# Nanobody substitutions against a DUF3037 protein

The target is a DUF3037 domain-containing protein from the Terrabacteria group. Its binding site spans strands, the N-terminal loop and neighbouring helices.

Target sequence: MPDLHSFDYTIVRVVPRPERGECVNVGVILYSREANFLGGIVEPDWTRIAALDPTLDHDEIARQLQYLENVIAGEKSAGPIAQMPASKRFHWLSGPRSTVVQVSPMHSGLTDDPEASLRRLVKTMVKV

The binder is a 120-residue nanobody, numbered sequentially rather than by an antibody scheme.

Starting sequence: QVQLVETGGGLVQAGGSLRLSCAASGNISSIDAMGWFRQAPGKQRELVAAILSNGRTNYADSVKGRFTISRDNTKGSVYLQMNSLKPEDTAVYYCAADDFGGGSYNFDYWGRGTQVTVSS

A model of the two together, with the target as the first chain:
Amino acid sequence: MPDLHSFDYTIVRVVPRPERGECVNVGVILYSREANFLGGIVEPDWTRIAALDPTLDHDEIARQLQYLENVIAGEKSAGPIAQMPASKRFHWLSGPRSTVVQVSPMHSGLTDDPEASLRRLVKTMVKV
Amino acid sequence: QVQLVETGGGLVQAGGSLRLSCAASGNISSIDAMGWFRQAPGKQRELVAAILSNGRTNYADSVKGRFTISRDNTKGSVYLQMNSLKPEDTAVYYCAADDFGGGSYNFDYWGRGTQVTVSS
């Protein structure tokens, strides 16, 4: 029987004008220190993003999302943040930003299988 | 809706013991996971111990062997027996519960917290 692990997660969001309280969820980042797992799935729906704010710069958002994916993966060519241990990478990934790509507050849970939990969260929080 | 109320916090000398209780009310049939988190000043909230309705548990490494979580599924109550307390256990302790949704144990409900202070 697999061990029961704690995890934290955050939802990746596109937030054009934070004062309006509107966003589109585009991904999930999940970390479990106990399971030695840092993973993320980023799946932007560009039709929904454009419907929210058609003036958004698609290429800039795509670059920011790609950078997040590289940090999640620990891609060393992405720079010093991506080269950090997973706990520090998650701390950075879950922190506040001054860009249209933002994250939700941190949430917590329990899991037998962090990768499966990540996929379930994407299905429920990101997909329509 | 679920409401969670913690009791049992207080001031205790290092090496002492406390027992925390958390009573759930409302739609308690939807709860599968219950647990305790704590937050010390300037630190992030961390999981202390959690227990599923089937009795499976998770403990933070820092409390293993000293703390024991238990629950009464029929009352919707969860308990944390804290032994051999240390000053670093000083924190506000929060009760948390999930809203069961097909195998997800995400903690959606939170109590207001109870202060535990361990003096040296």
């Amino acid at each position: 029987m697999p061990d029961l692990h704690s995890f934290d997660y955050t939802i990746v969001r596109v937030v054009p004008r934070p004062e309006r309280g509107e966003c589109v969820n585009v991904g999930v980042i999940l970390y479990s220190r106990e399971a030695n797992f840092l993973g993320g799935i980023v799946e932007p729906d560009w039709t929904r993003i454009a419907a929210l704010d058609p003036t958004l710069d698609h290429d800039e958002i795509a670059r920011q999302l790609q950078y997040l994916e590289n940090v999640i993966a620990g891609e060393k060519s992405a720079g010093p943040i991506a080269q950090m241990p997973a706990s520090k990478r998650f701390h950075w990934l879950s922190g506040p930003r001054s860009t249209v790509v933002q994250v939700s507050p941190m949430h917590s849970g329990l899991t037998d299988d962090p990768e499966a939990s990540l996929r379930r969260l994407v299905k429920t929080m990101v997909k329509v | 809706q679920v409401q969670l109320v913690e009791t049992g916090g207080g001031l205790v000398q290092a090496g002492g013991s406390l027992r925390l209780s958390c009573a759930a009310s409302g739609n308690i049939s939807s709860i599968d996971a219950m647990g305790w988190f704590r937050q010390a000043p300037g630190k992030q909230r961390e999981l202390v111990a959690a227990i599923l309705s089937n009795g499976r548990t998770n403990y933070a490494d820092s409390v293993k062997g000293r703390f024991t979580i238990s629950r009464d599924n029929t009352k919707g109550s969860v308990y944390l027996q804290m032994n051999s307390l240390k000053p670093e256990d000083t924190a506000v302790y929060y009760c948390a519960a999930d809203d069961f949704g097909g195998g997800s144990y995400n903690f959606d409900y939170w109590g207001r917290g109870t202060q535990v202070t361990v003096s040296s």

All structures and outcomes here come from computational prediction of the interface, not from measurement. Each mutant is built on and compared with the template, meaning the best design so far.

## Tyr105Thr

How does Tyr105Thr change binding?

Result: It sharply erodes predicted binding. Tyr105, in CDR3, packs against target Leu110, and their backbones form a hydrogen bond. Threonine loses that bond and only grazes the surface. The larger ring probably helps hold the backbones together.

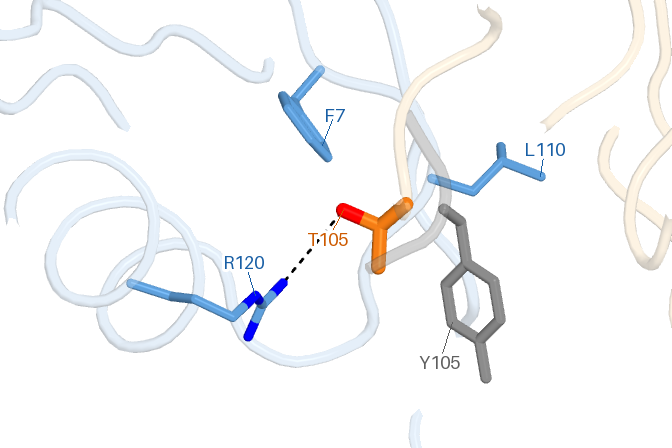
Tyr105Thr near target Phe7, Leu110 and Arg120, with the old side chain gray, the new one orange and target residues blue. Only one of the repeated predictions is pictured each time, with dashes for its possible hydrogen bonds; the text follows the consensus of the predictions, so the two can differ.

## Asn58Tyr and Asp98Ala

Would Asn58Tyr with Asp98Ala be expected to raise or lower binding?

Result: Raise it, most likely, and this mutant becomes the template. In CDR2, Tyr58 gives up asparagine's hydrogen bond to the target Leu4 backbone. It keeps the bond to Glu34 and the contact with Leu110, and adds packing against Glu34. CDR3 position 98 makes no lasting contact either way. Tyrosine is the plausible contributor, but the substitutions are not tested separately.

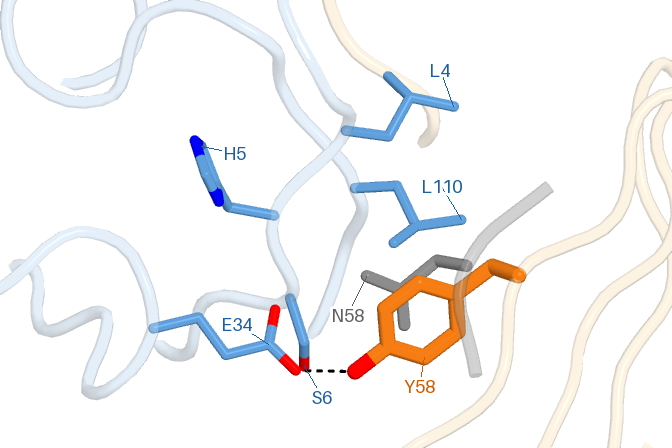
Asn58Tyr near target Leu4, Glu34 and Leu110.

## Phe107Leu

Does Phe107Leu weaken binding?

Result: Yes, greatly, according to the prediction. Like phenylalanine, leucine at this CDR3 position bonds backbone to backbone with target Ser108 and rests on Gly109 and Leu110. However, the nanobody shifts, and its Arg56 loses a hydrogen bond to target Pro2. The flat ring may set the docking geometry.

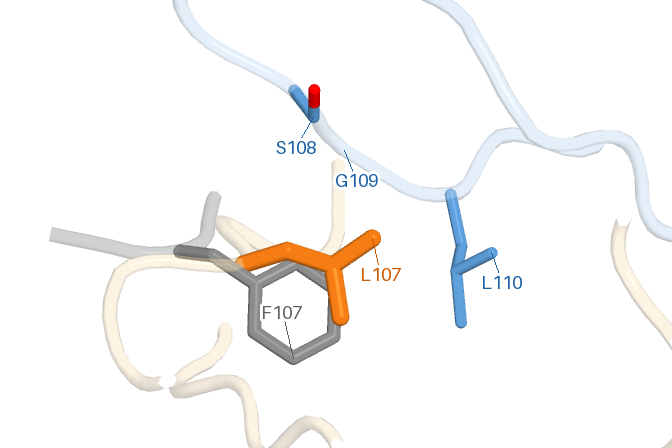
Phe107Leu near target Ser108, Gly109 and Leu110.

## Arg56Ile

Does the Arg56Ile mutant lose affinity?

Result: No, predicted affinity is about the same, and the template stays. Arg56, in CDR2, hydrogen-bonds to the target Pro2 backbone and lies against Leu4. Isoleucine touches Met1 instead, suggesting that arginine's contacts are replaceable.

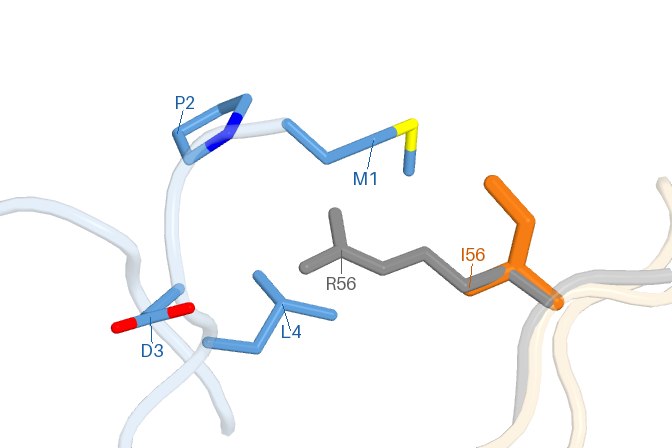
Arg56Ile near target Met1, Pro2 and Leu4.

## Asn106Leu

Asn106Leu: keep or toss, binding-wise?

Result: Keep; predicted binding improves, giving a new template. Asn106, in CDR3, only brushes target Phe7 and Ser108, whereas leucine packs against Phe7. A nonpolar side chain likely suits that aromatic ring better than an amide does.

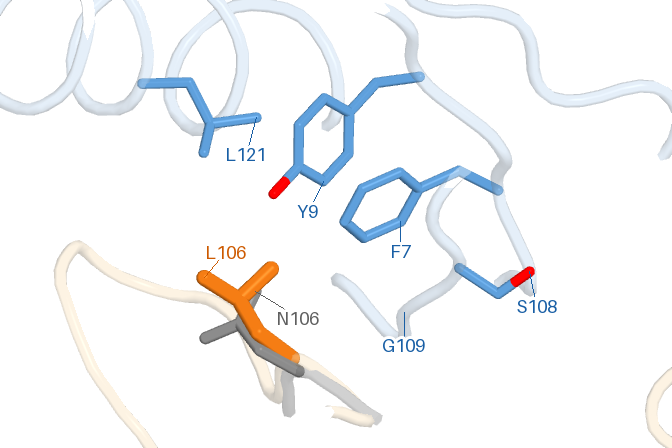
Asn106Leu near target Phe7, Ser108 and Leu121.

## Gly102Ala

What does Gly102Ala do to binding?

Result: It leaves predicted binding essentially as is, and is not carried forward. The backbone of Gly102, in CDR3, hydrogen-bonds to target Arg120. Alanine trades this for packing against Arg120 and Leu121, apparently an even exchange.

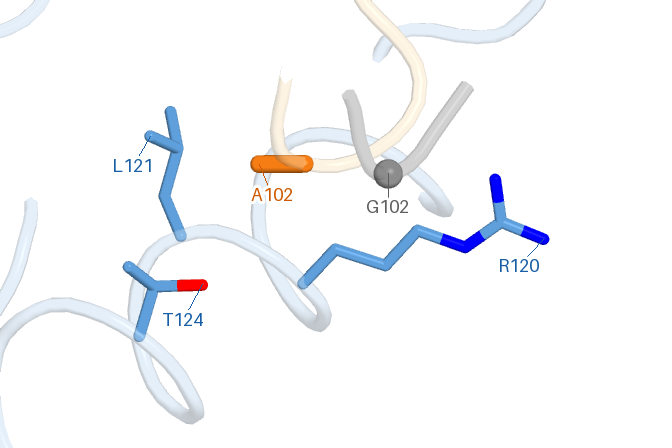
Gly102Ala near target Arg120 and Leu121.

## Ala50Ile and Tyr58Phe

Relative to the template, should Ala50Ile with Tyr58Phe raise or lower binding?

Result: Lower it considerably, the prediction says. At CDR2 position 50, isoleucine merely skims target Leu110, as alanine does. Phe58, lacking the hydroxyl, retains contact with target Leu4 but loses the Glu34 hydrogen bond and the packing on Glu34 and Leu110. That is a plausible cause, though the bulk of Ile50 may share the blame.

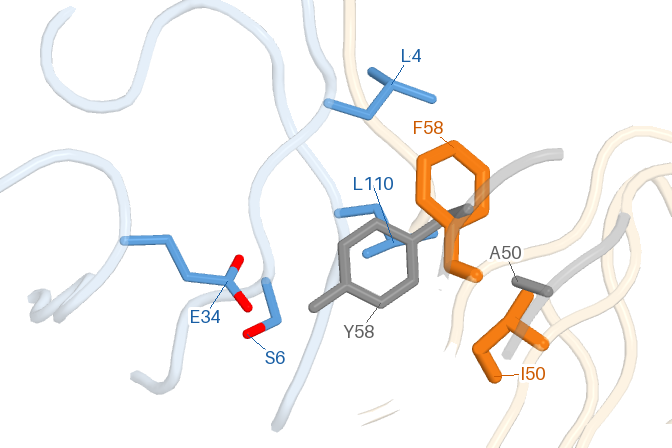
Tyr58Phe and Ala50Ile near target Leu4, Glu34 and Leu110.

## Ser104Ala

Does Ser104Ala weaken binding?

Result: No, modelled binding looks unaffected, so serine stays. Ser104, in CDR3, sits against target Phe7 and Thr111, while alanine keeps only Phe7. The hydroxyl seems to contribute little.

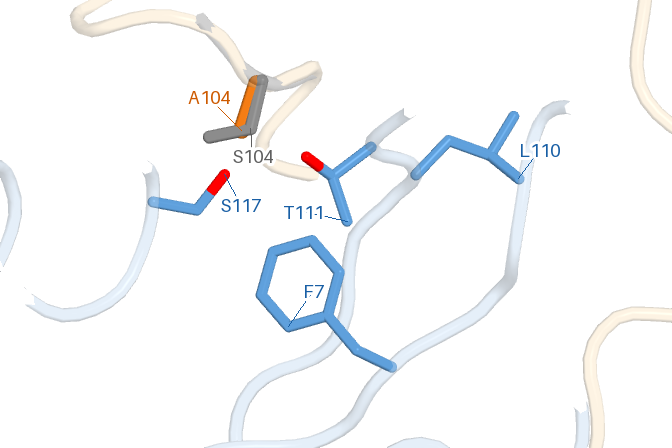
Ser104Ala near target Phe7 and Thr111.

## Tyr58Asp

Does the Tyr58Asp mutant lose affinity?

Result: Yes, predicted affinity falls. Tyrosine's packing against target Leu4, Glu34 and Leu110 disappears, along with its hydrogen bond to Glu34. Aspartate also places a negative charge beside that glutamate, so repulsion probably compounds the loss.

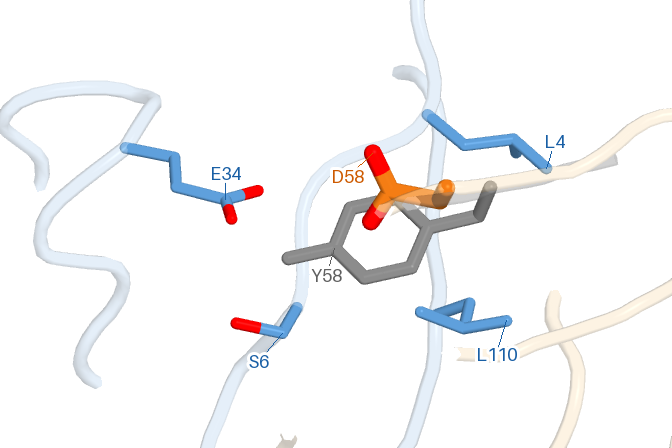
Tyr58Asp near target Leu4, Glu34 and Leu110.

## Gly102Ser and Phe107Tyr

Gly102Ser with Phe107Tyr: keep or toss?

Result: Toss; the predicted outcome is far worse. In the template, Gly102 bonds to target Arg120, and Phe107 lies along Ser108 to Leu110. The mutant cannot be placed reliably on the target, so contacts offer no explanation and neither substitution can be singled out.

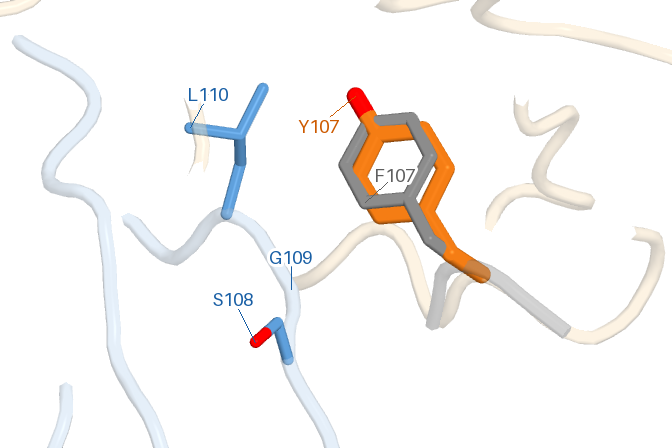
Phe107Tyr near target Ser108, Gly109 and Leu110.

## Phe100Tyr

How does Phe100Tyr affect binding?

Result: Predicted binding hardly changes, and the template stands. Neither ring at this CDR3 position touches the target consistently, so the added hydroxyl presumably finds no partner there.

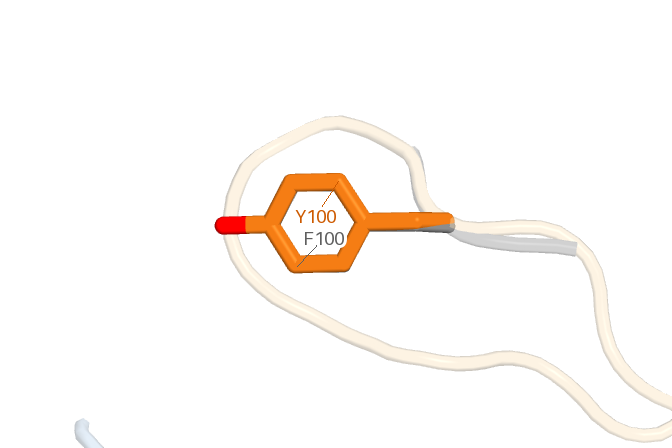
Phe100Tyr, with no target residue close enough to draw.

## Gly103Ala

Would Gly103Ala be expected to raise or lower binding?

Result: Raise it, most likely, making this mutant the template. Gly103, in CDR3, makes only glancing contact with target Thr111, Ser117 and Arg120. Alanine packs against Arg120, and its backbone hydrogen-bonds to Ser117. Nearby, binder Gly101 gains a backbone bond to Arg120, and binder Leu106 reaches target Leu121. The methyl group may steady this glycine-rich loop against the helix.

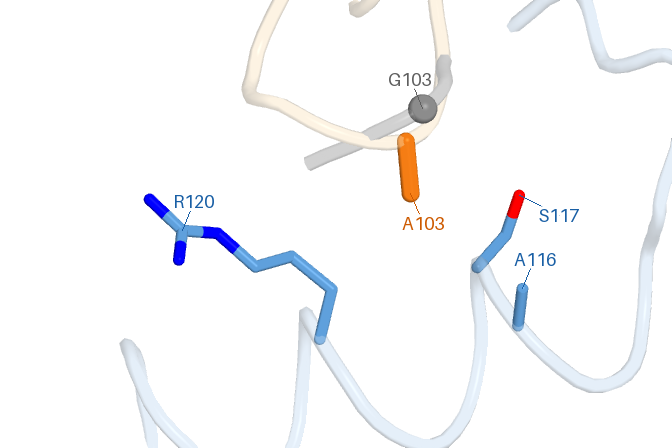
Gly103Ala near target Ala116, Ser117 and Arg120.

## Leu106Pro

Does Leu106Pro weaken binding?

Result: Yes, it is predicted to. Leucine covers target Phe7 and Leu121, whereas proline only brushes Ser108 and Gly109. Like asparagine before it, proline seems unable to fill this hydrophobic patch, and its ring may also constrain the backbone.

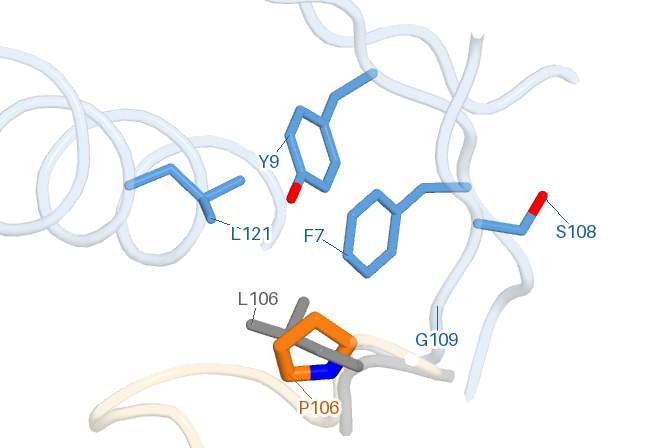
Leu106Pro near target Phe7, Ser108, Gly109 and Leu121.

## Gly102Ala and Ser104Ala

Does combining Gly102Ala and Ser104Ala cost affinity?

Result: No, computed affinity is roughly preserved, and the template is unchanged. Ala102 packs against target Arg120 and Leu121, where glycine now only grazes Arg120. Ala104 keeps target Phe7 but releases Thr111. Binder Ala103 gains a backbone bond to Thr111 while Gly101 loses its bond to Arg120, so gains and losses may cancel.

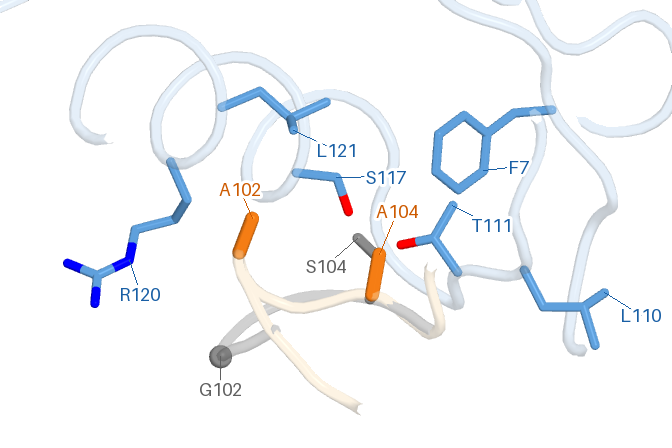
Ser104Ala and Gly102Ala near target Phe7, Thr111, Arg120 and Leu121.

## Ala50Trp and Gly102Tyr

Ala50Trp with Gly102Tyr: keep or toss?

Result: Toss; predicted binding worsens greatly. Trp50 reaches target Leu4 and Leu110, but binder Arg56 and Tyr58 lose Leu4, and framework Leu47 loses Leu110. Tyr102, like glycine, scarcely meets target Arg120. Tryptophan may crowd out its neighbours, although the pairing leaves the cause uncertain.

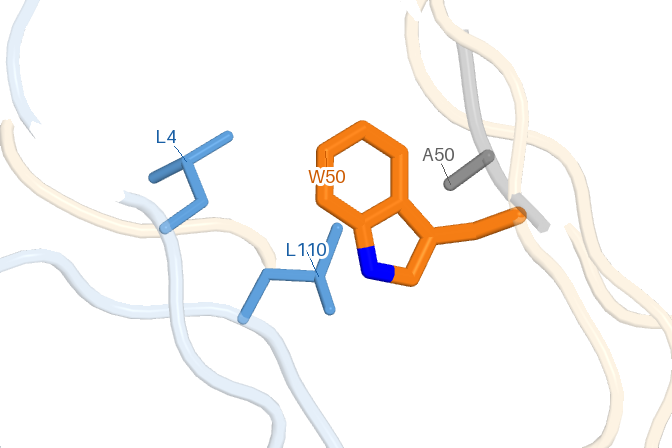
Ala50Trp near target Leu4 and Leu110.

## Gly102Ala with Ala103 in place

How does Gly102Ala alone change binding on the present template?

Result: It leaves predicted binding about level, and is not adopted. Ala102 again packs against target Arg120 and Leu121, but binder Gly101 and Ala103 lose their contacts with Arg120. With new hydrogen bonds to target Thr111 and Ser117, the loop appears to redistribute its contacts without net benefit.

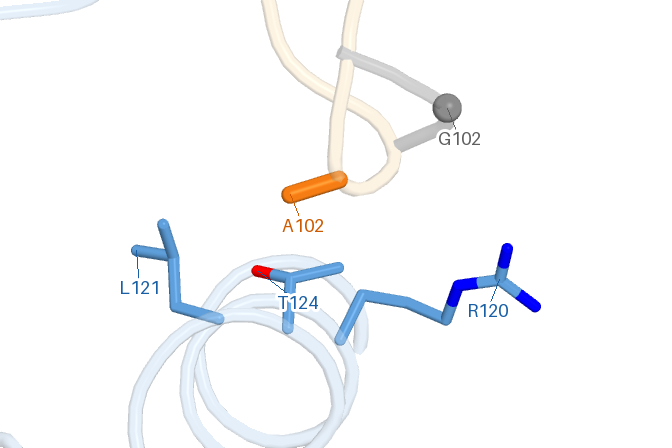
Gly102Ala near target Arg120 and Leu121, with the old binder laid onto the new pose.

## The final design and what the target wants

The best design carries Asn58Tyr, Asp98Ala, Gly103Ala and Asn106Leu. It is predicted to bind far better than the starting nanobody, with a confidently modelled interface.

Final sequence: QVQLVETGGGLVQAGGSLRLSCAASGNISSIDAMGWFRQAPGKQRELVAAILSNGRTYYADSVKGRFTISRDNTKGSVYLQMNSLKPEDTAVYYCAAADFGGASYLFDYWGRGTQVTVSS

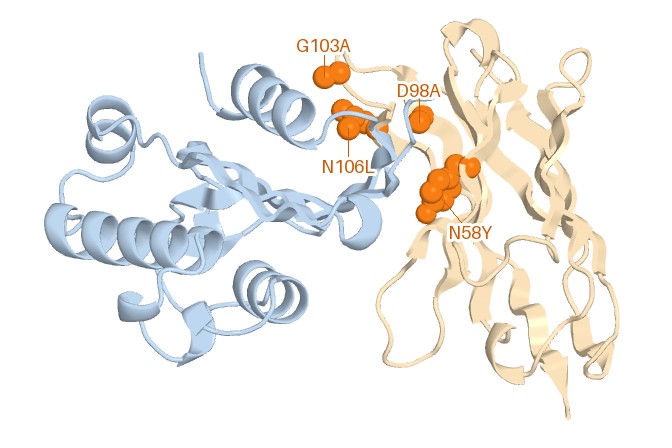
The final complex, with the target pale blue, the binder pale orange and side chains that differ from the start as orange spheres.

The predictions favor a CDR3 that pairs its backbone with the target strand at Ser108 and Leu110, supported by the aromatic side chains of Tyr105 and Phe107. Between them, position 106 prefers hydrophobic leucine against target Phe7 and Leu121, and position 103 prefers alanine to glycine beside Ser117 and Arg120. In CDR2, tyrosine at 58 offers both a ring for target Leu4 and Leu110 and a hydroxyl for Glu34.

Binder positions 56, 100, 102 and 104 tolerate isoleucine, tyrosine, alanine and alanine, respectively, without clear gain. The predictions argue against threonine at 105, leucine at 107, proline at 106 and a negative charge at 58. Bulk at 50, phenylalanine at 58, serine or tyrosine at 102 and tyrosine at 107 also call for caution, though each fares poorly only as part of a pair and is never tested alone.